Fitting an antibody to a charged surface on an activator of Hsp90 ATPase-like protein

A surface that mixes acidic, basic and nonpolar side chains poses a chemical problem: a binder must cover the nonpolar patches while replacing the water it strips from nearby charges. Here that surface belonged to an activator of Hsp90 ATPase-like protein from Actinomycetes, and the binder was an antibody Fv. All structures and changes in binding came from computation, not experiment.

Target sequence: MSSKQWKVHFKSAPSEVYRALSTPLGRSRFWAESAKETDGVIHFVLPGERTDDSPIEKAVKDRVYAVRYFGRLLTFFITLDEESNGTDLTLAYEAPDIQDPAAIEADAATWVSLLLRLKASVDFGVDLRNHDNTRTTHYADGV

Starting antibody: VH: QVQLKESGPGLVAPSQSLSITCTVSGFSLTGYAVHWVRQPPGKGLEWLGVIKPAGSKYYNSALMSRLSINRDNSKSQVFLKLNSLQTDDTAIYYCARYLSIEDEALAYWGQGTLVTVSA VL: DIQMTQSPASLSASVGETVTITCRASENVMDLLAWYQHKQGKSPQLLVYNANELEEGVPSRFSGSGSGTQFSLKINSLQPEDFGSYYCQHYLKAPYTFGGGTKLEIK

HC and LC mark the antibody's heavy and light chains, each numbered sequentially; residues without these labels belong to the target. Initially, HC Glu104 in CDR-H3 formed a salt bridge with Lys58, and LC Asp31 in CDR-L1 formed another with Arg63. CDR-H2 hydrogen-bonded to Glu57, while CDR-L1 and CDR-L3 rested against Phe77. Each variant was built on, and compared with, the best design so far, called the template.

The HC Glu104→Pro + LC Leu92→Ile + LC Tyr96→Trp variant was predicted to engage the target far less strongly than the template. It yielded no reliable model of the complex. Proline could not preserve the salt bridge to Lys58, but the two CDR-L3 substitutions, beside Phe77 and Lys58, may also have contributed.

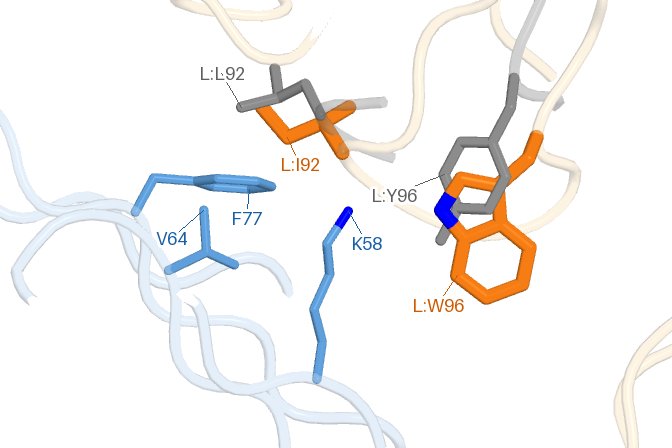
LC Leu92→Ile and LC Tyr96→Trp near target Lys58, Val64 and Phe77, with old side chains gray, new ones orange and target residues blue. These views use one predicted model apiece and draw its polar contacts as dashes; the discussion ignores those that don't recur across predictions.

With LC Met30→Tyr + LC Tyr96→Asp, predicted binding worsened sharply. Again the complex could not be modelled with confidence. The flexible methionine had lain against Arg63, Val64 and Phe77, where a rigid ring may have fitted poorly. LC Tyr96 had only grazed Lys58.

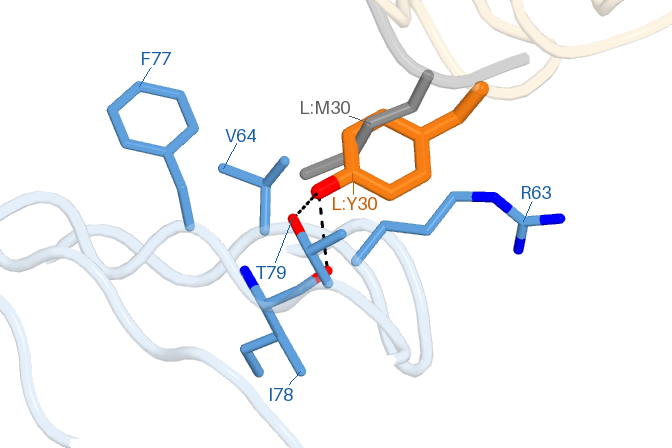
LC Met30→Tyr near target Arg63, Val64 and Phe77.

The LC Tyr91→Gly + LC Leu92→Phe + LC Tyr96→Phe variant was computed to bind far less tightly, with no dependable placement on the target. LC Tyr91 had hydrogen-bonded to Lys58 through its backbone. Glycine retains those atoms but may have loosened CDR-L3, just as the residue facing Phe77 grew larger.

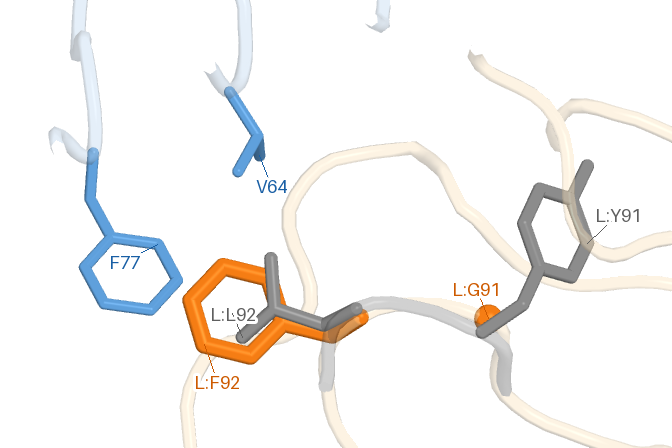
LC Leu92→Phe and LC Tyr91→Gly, overlaid on the template's pose, near target Val64 and Phe77.

The HC Glu104→Phe + LC Tyr96→Glu variant was expected to engage the target much more weakly. No convincing complex emerged. One acid beside Lys58 had been removed and another introduced, which suggested that nearby negative charge could not simply stand in for a well-placed salt bridge.

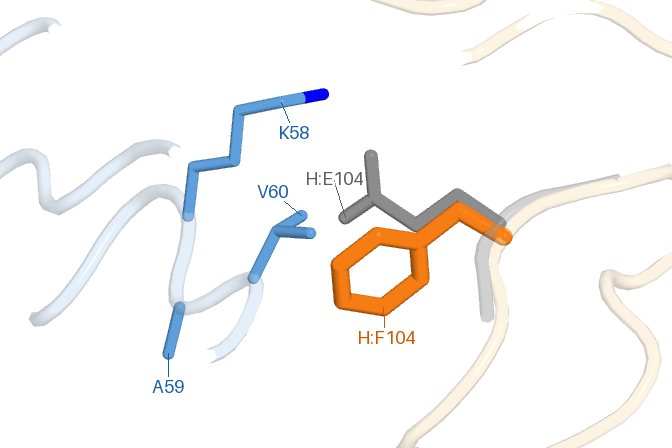
HC Glu104→Phe, overlaid on the template's pose, near target Lys58, Ala59 and Val60.

With HC Lys52→Leu + HC Ile101→Thr + LC Leu32→Ile, predicted binding improved greatly. In CDR-H2, HC Leu52 traded a hydrogen bond to the Glu57 backbone for packing against that residue, perhaps sparing the cost of burying a lysine. LC Ile32 nestled against Val60, Arg63 and Val64, whereas leucine had only skimmed the valines. HC Thr101, like its predecessor, hardly reached Ala59. Elsewhere, HC Thr30 met Asp39, and HC Glu102 gained packing and a backbone hydrogen bond with Lys61. The credit could not be divided, and all three substitutions entered the template.

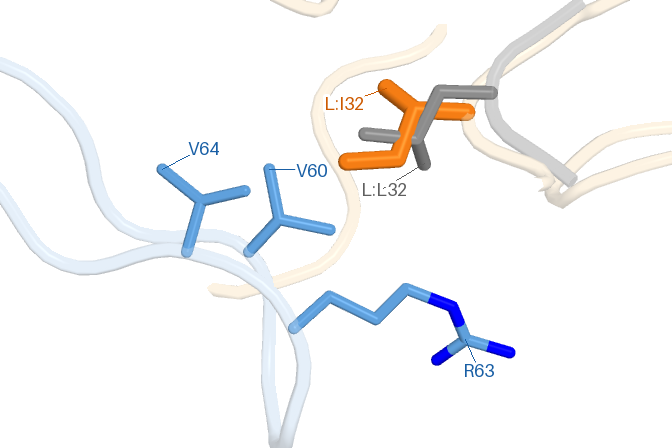
LC Leu32→Ile near target Val60, Arg63 and Val64.

The HC Thr101→Val + LC Asp31→Asn variant was predicted to bind far less tightly, and its position on the target was uncertain. Both substitutions roughly preserve shape, but valine lacks the hydroxyl and asparagine the charge. Loss of the salt bridge to Arg63 was a plausible cause, although the threonine might have mattered within CDR-H3.

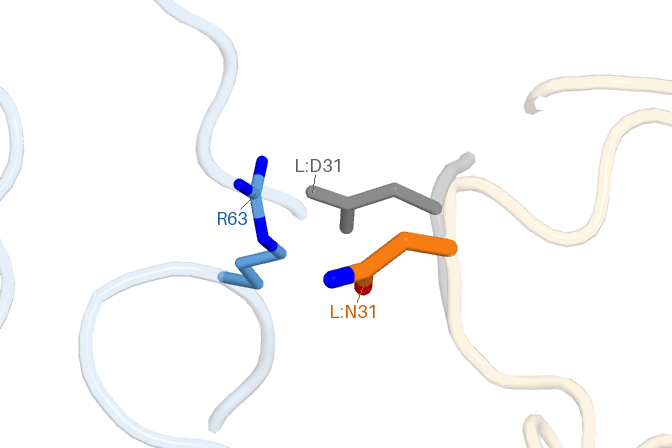
LC Asp31→Asn near target Arg63.

The HC Glu102→Pro + LC Tyr91→Asn + LC Tyr96→Pro variant engaged the target about as strongly as the template in the prediction. HC Pro102 gave up hydrogen bonds to Tyr18 and Lys61 but lay along Ala59, Val60 and Lys61. The hydrogen bond from LC Tyr96 to Lys58 disappeared, as did HC Glu104's salt bridge and its bond to Ala59. Apparently in compensation, LC Asn91 added a side-chain hydrogen bond to Lys58, and HC Asp103 paired backbones with Ala59. The template was retained.

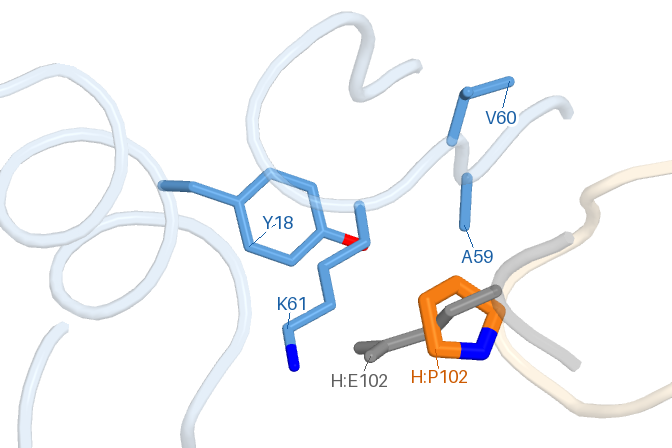
HC Glu102→Pro near target Tyr18, Ala59, Val60 and Lys61.

With HC Gly31→Ser + HC Tyr98→Glu, computed binding improved. Neither position, in CDR-H1 and CDR-H3 respectively, made steady contact with the target before or after, so the contacts did not explain the gain. An effect on loop shape or overall charge was possible. Both substitutions were carried forward.

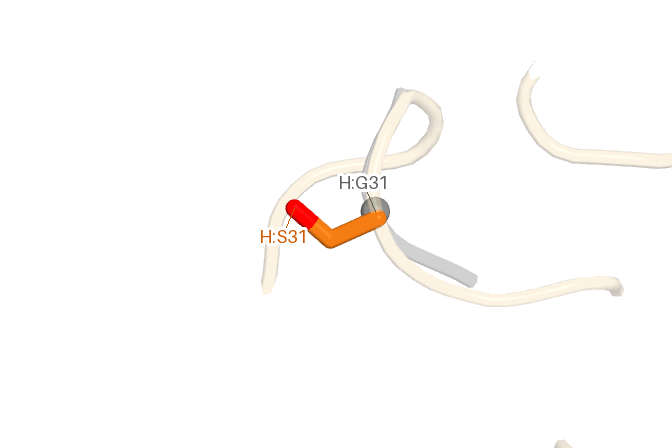
HC Gly31→Ser, with no target residue close enough to be drawn.

The HC Thr101→Val + HC Glu104→Gln variant was modelled as binding far less tightly. Glutamine still hydrogen-bonded to Lys58 and the Ala59 backbone, but the salt bridge and packing on Val60 were gone, and LC Met30 slipped off Val64. A neutral amide seemed a poor replacement for the acid. However, HC Val101, still only brushing Ala59, had now appeared in two large losses and could not be excluded.

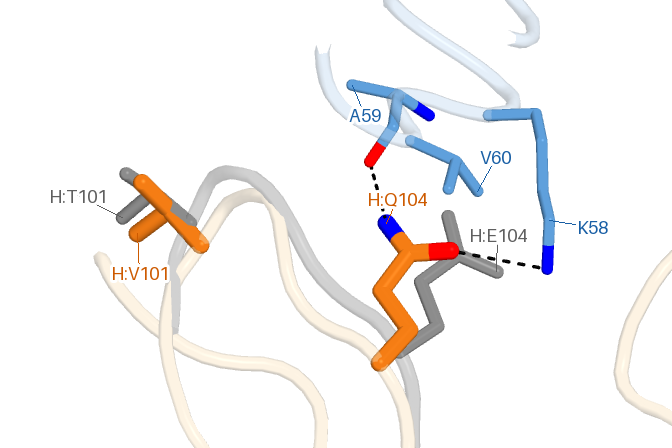
HC Glu104→Gln and HC Thr101→Val near target Lys58, Ala59 and Val60.

The HC Leu52→Tyr + HC Tyr58→Phe + LC Leu92→Phe variant was predicted to engage the target less strongly. HC Tyr52 still leaned on Glu57, and LC Phe92 on Phe77, though LC Met30 lost Val64. Without its hydroxyl, HC Phe58 could only pack against Glu57, probably leaving that carboxylate less well satisfied.

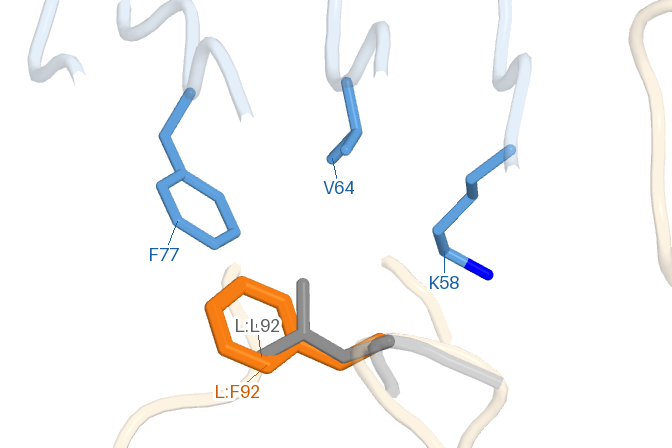
LC Leu92→Phe near target Lys58, Val64 and Phe77.

With HC Asp103→Glu + LC Ile32→Leu, predicted binding improved. The longer CDR-H3 acid lightly reached Val60 and Lys61 as well as Ala59. The restored LC Leu32 kept Arg63 but no longer packed against Val64, and LC Leu92 gained a backbone hydrogen bond to Lys58. This variant became the template, suggesting that LC Ile32 had not been essential to the earlier gain.

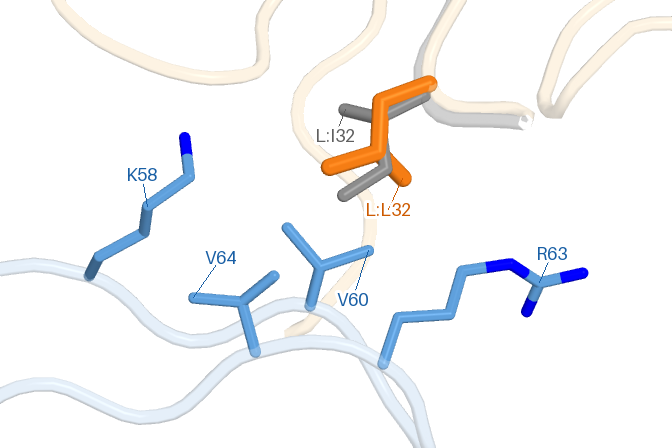
LC Ile32→Leu near target Lys58, Val60, Arg63 and Val64.

The HC Leu52→Gln + LC Tyr91→Asp + LC Leu92→Phe variant was expected to bind much less tightly. HC Gln52 exchanged packing on Glu57 for a bond to its backbone, like the original lysine, and HC Ala54 lost touch with Gly40. LC Asp91 kept its backbone bond to Lys58 without forming a salt bridge. LC Phe92 stayed on Phe77 but lost its backbone bond to Lys58, perhaps because the ring shifted the loop.

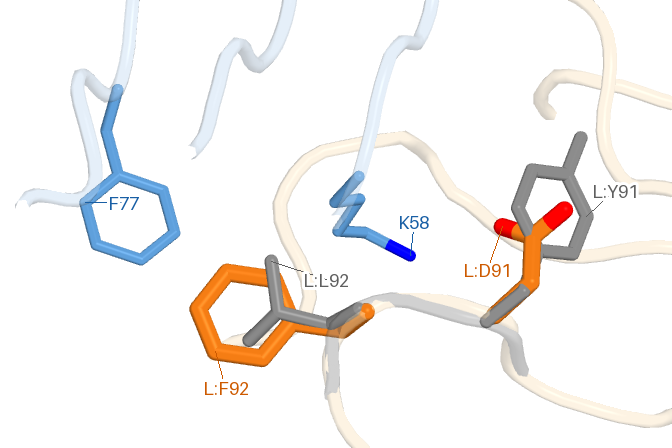
LC Leu92→Phe and LC Tyr91→Asp near target Lys58 and Phe77.

The HC Glu104→Tyr + LC Asp31→Asn + LC Leu92→Ser variant was computed to engage the target far more weakly, and gave no trustworthy complex. It removed acidic partners from both Lys58 and Arg63 and put a small polar residue opposite Phe77. Any of these changes could have been responsible.

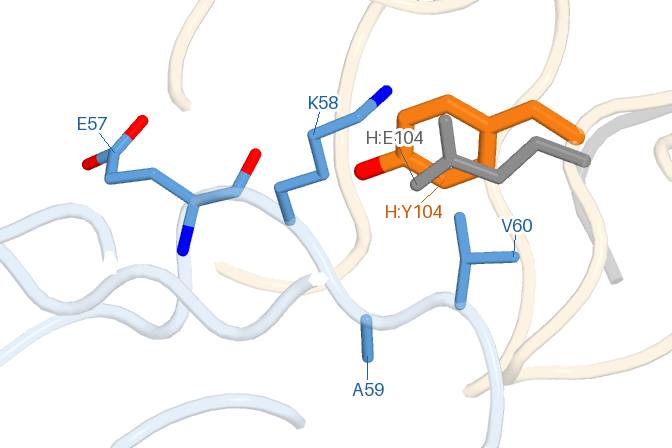
HC Glu104→Tyr, overlaid on the template's pose, near target Glu57, Lys58, Ala59 and Val60.

With HC Tyr58→Lys + HC Glu102→Arg, modelled binding worsened greatly. HC Lys58 bonded to the backbone of target Glu57 instead of forming a salt bridge. HC Arg102 kept its contacts with Lys61 but lost Tyr18. Because the earlier proline variant had tolerated losing Tyr18, positive charge beside Lys61 seemed the likelier liability at this position.

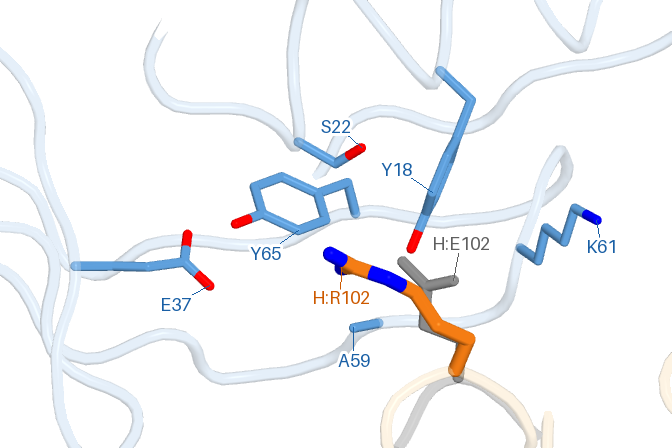
HC Glu102→Arg near target Tyr18, Ala59 and Lys61.

The HC Pro53→Tyr + LC Tyr91→Ser variant was predicted to bind less tightly. Where proline had grazed Asp39 and Gly40, the new CDR-H2 ring pressed against Gly40 and Ile56. LC Ser91 kept the backbone bond to Lys58, and LC Met30 reached Phe77. Yet hydrogen bonds from HC Thr30 to Asp39 and HC Glu104 to Ala59 vanished, suggesting that the added packing came at the expense of polar alignment.

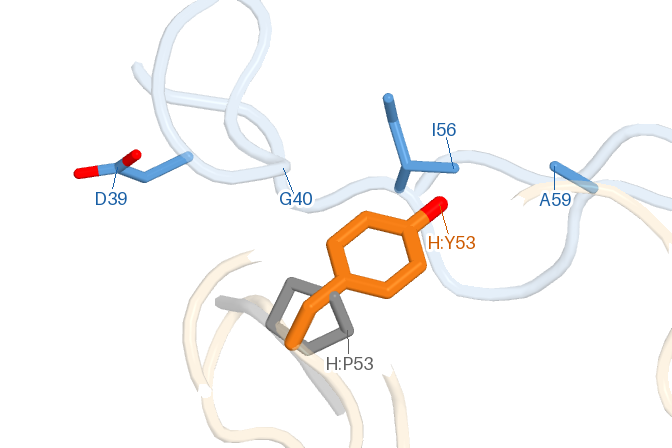
HC Pro53→Tyr near target Asp39, Gly40 and Ile56.

The HC Thr30→His + HC Leu52→His + HC Ser56→Gly variant was expected to engage the target far less strongly. HC His30 touched Asp39 without threonine's hydrogen bond, HC His52 scarcely met Glu57, and HC Gly56 lost serine's bond to that glutamate. The HC Ala54 contact with Gly40 and the HC Glu104 bond to Ala59 also went. Both target acids had thus lost hydrogen-bond donors, a likely source of the decline.

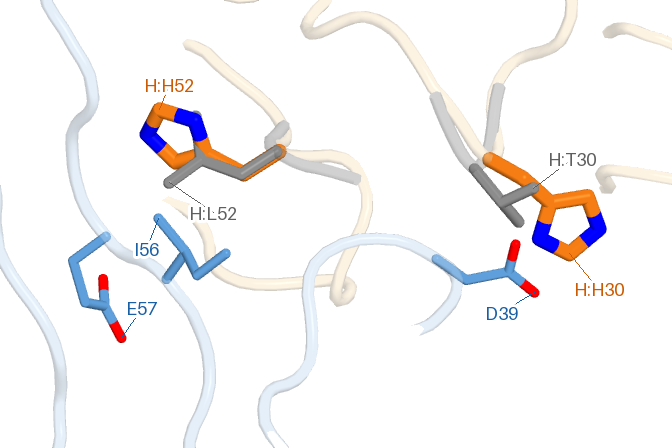
HC Thr30→His and HC Leu52→His near target Asp39, Ile56 and Glu57.

The best design combined HC Gly31→Ser + HC Lys52→Leu + HC Tyr98→Glu + HC Ile101→Thr + HC Asp103→Glu with the original light chain. Its complex was modelled confidently, and its predicted binding was far stronger than at the start.

Final antibody: VH: QVQLKESGPGLVAPSQSLSITCTVSGFSLTSYAVHWVRQPPGKGLEWLGVILPAGSKYYNSALMSRLSINRDNSKSQVFLKLNSLQTDDTAIYYCARELSTEEEALAYWGQGTLVTVSA VL: DIQMTQSPASLSASVGETVTITCRASENVMDLLAWYQHKQGKSPQLLVYNANELEEGVPSRFSGSGSGTQFSLKINSLQPEDFGSYYCQHYLKAPYTFGGGTKLEIK

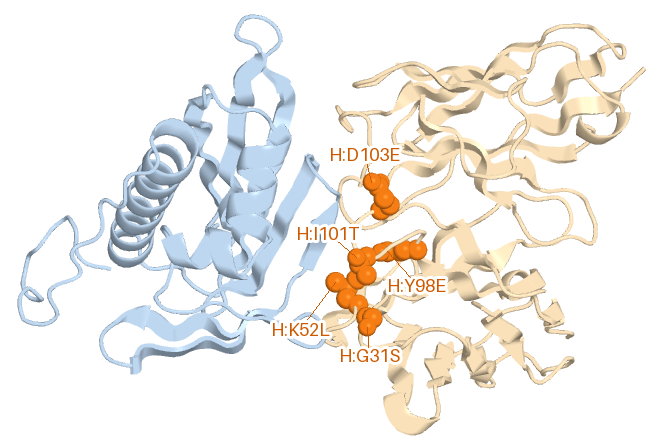
The final complex, with the target pale blue, the antibody pale orange and side chains that differ from the start as orange spheres.

Although no substitution was tested alone, the predictions favored acids opposite the target's basic residues: HC Glu104 at Lys58, and LC Asp31, joined by LC Glu53, at Arg63. HC Glu102 lay against Lys61 and bonded to Tyr18, though proline was tolerated there alongside other changes. The target's acids were best served by hydroxyls, with HC Thr30 at Asp39 and HC Ser56 and HC Tyr58 at Glu57. Flexible nonpolar side chains suited the packing positions: HC Leu52 on Glu57, LC Met30 on Arg63 and Val64, and LC Leu92 on Phe77. CDR-L3 also held Lys58 through the backbones of LC Tyr91 and LC Leu92 and a hydrogen bond from LC Tyr96.

The predictions argued against neutralizing HC Glu104 or LC Asp31, placing positive charge beside Lys61, removing the hydroxyls around Asp39 and Glu57 or at HC Thr101, and replacing HC Leu52, HC Pro53, LC Met30 or LC Leu92 with aromatic rings.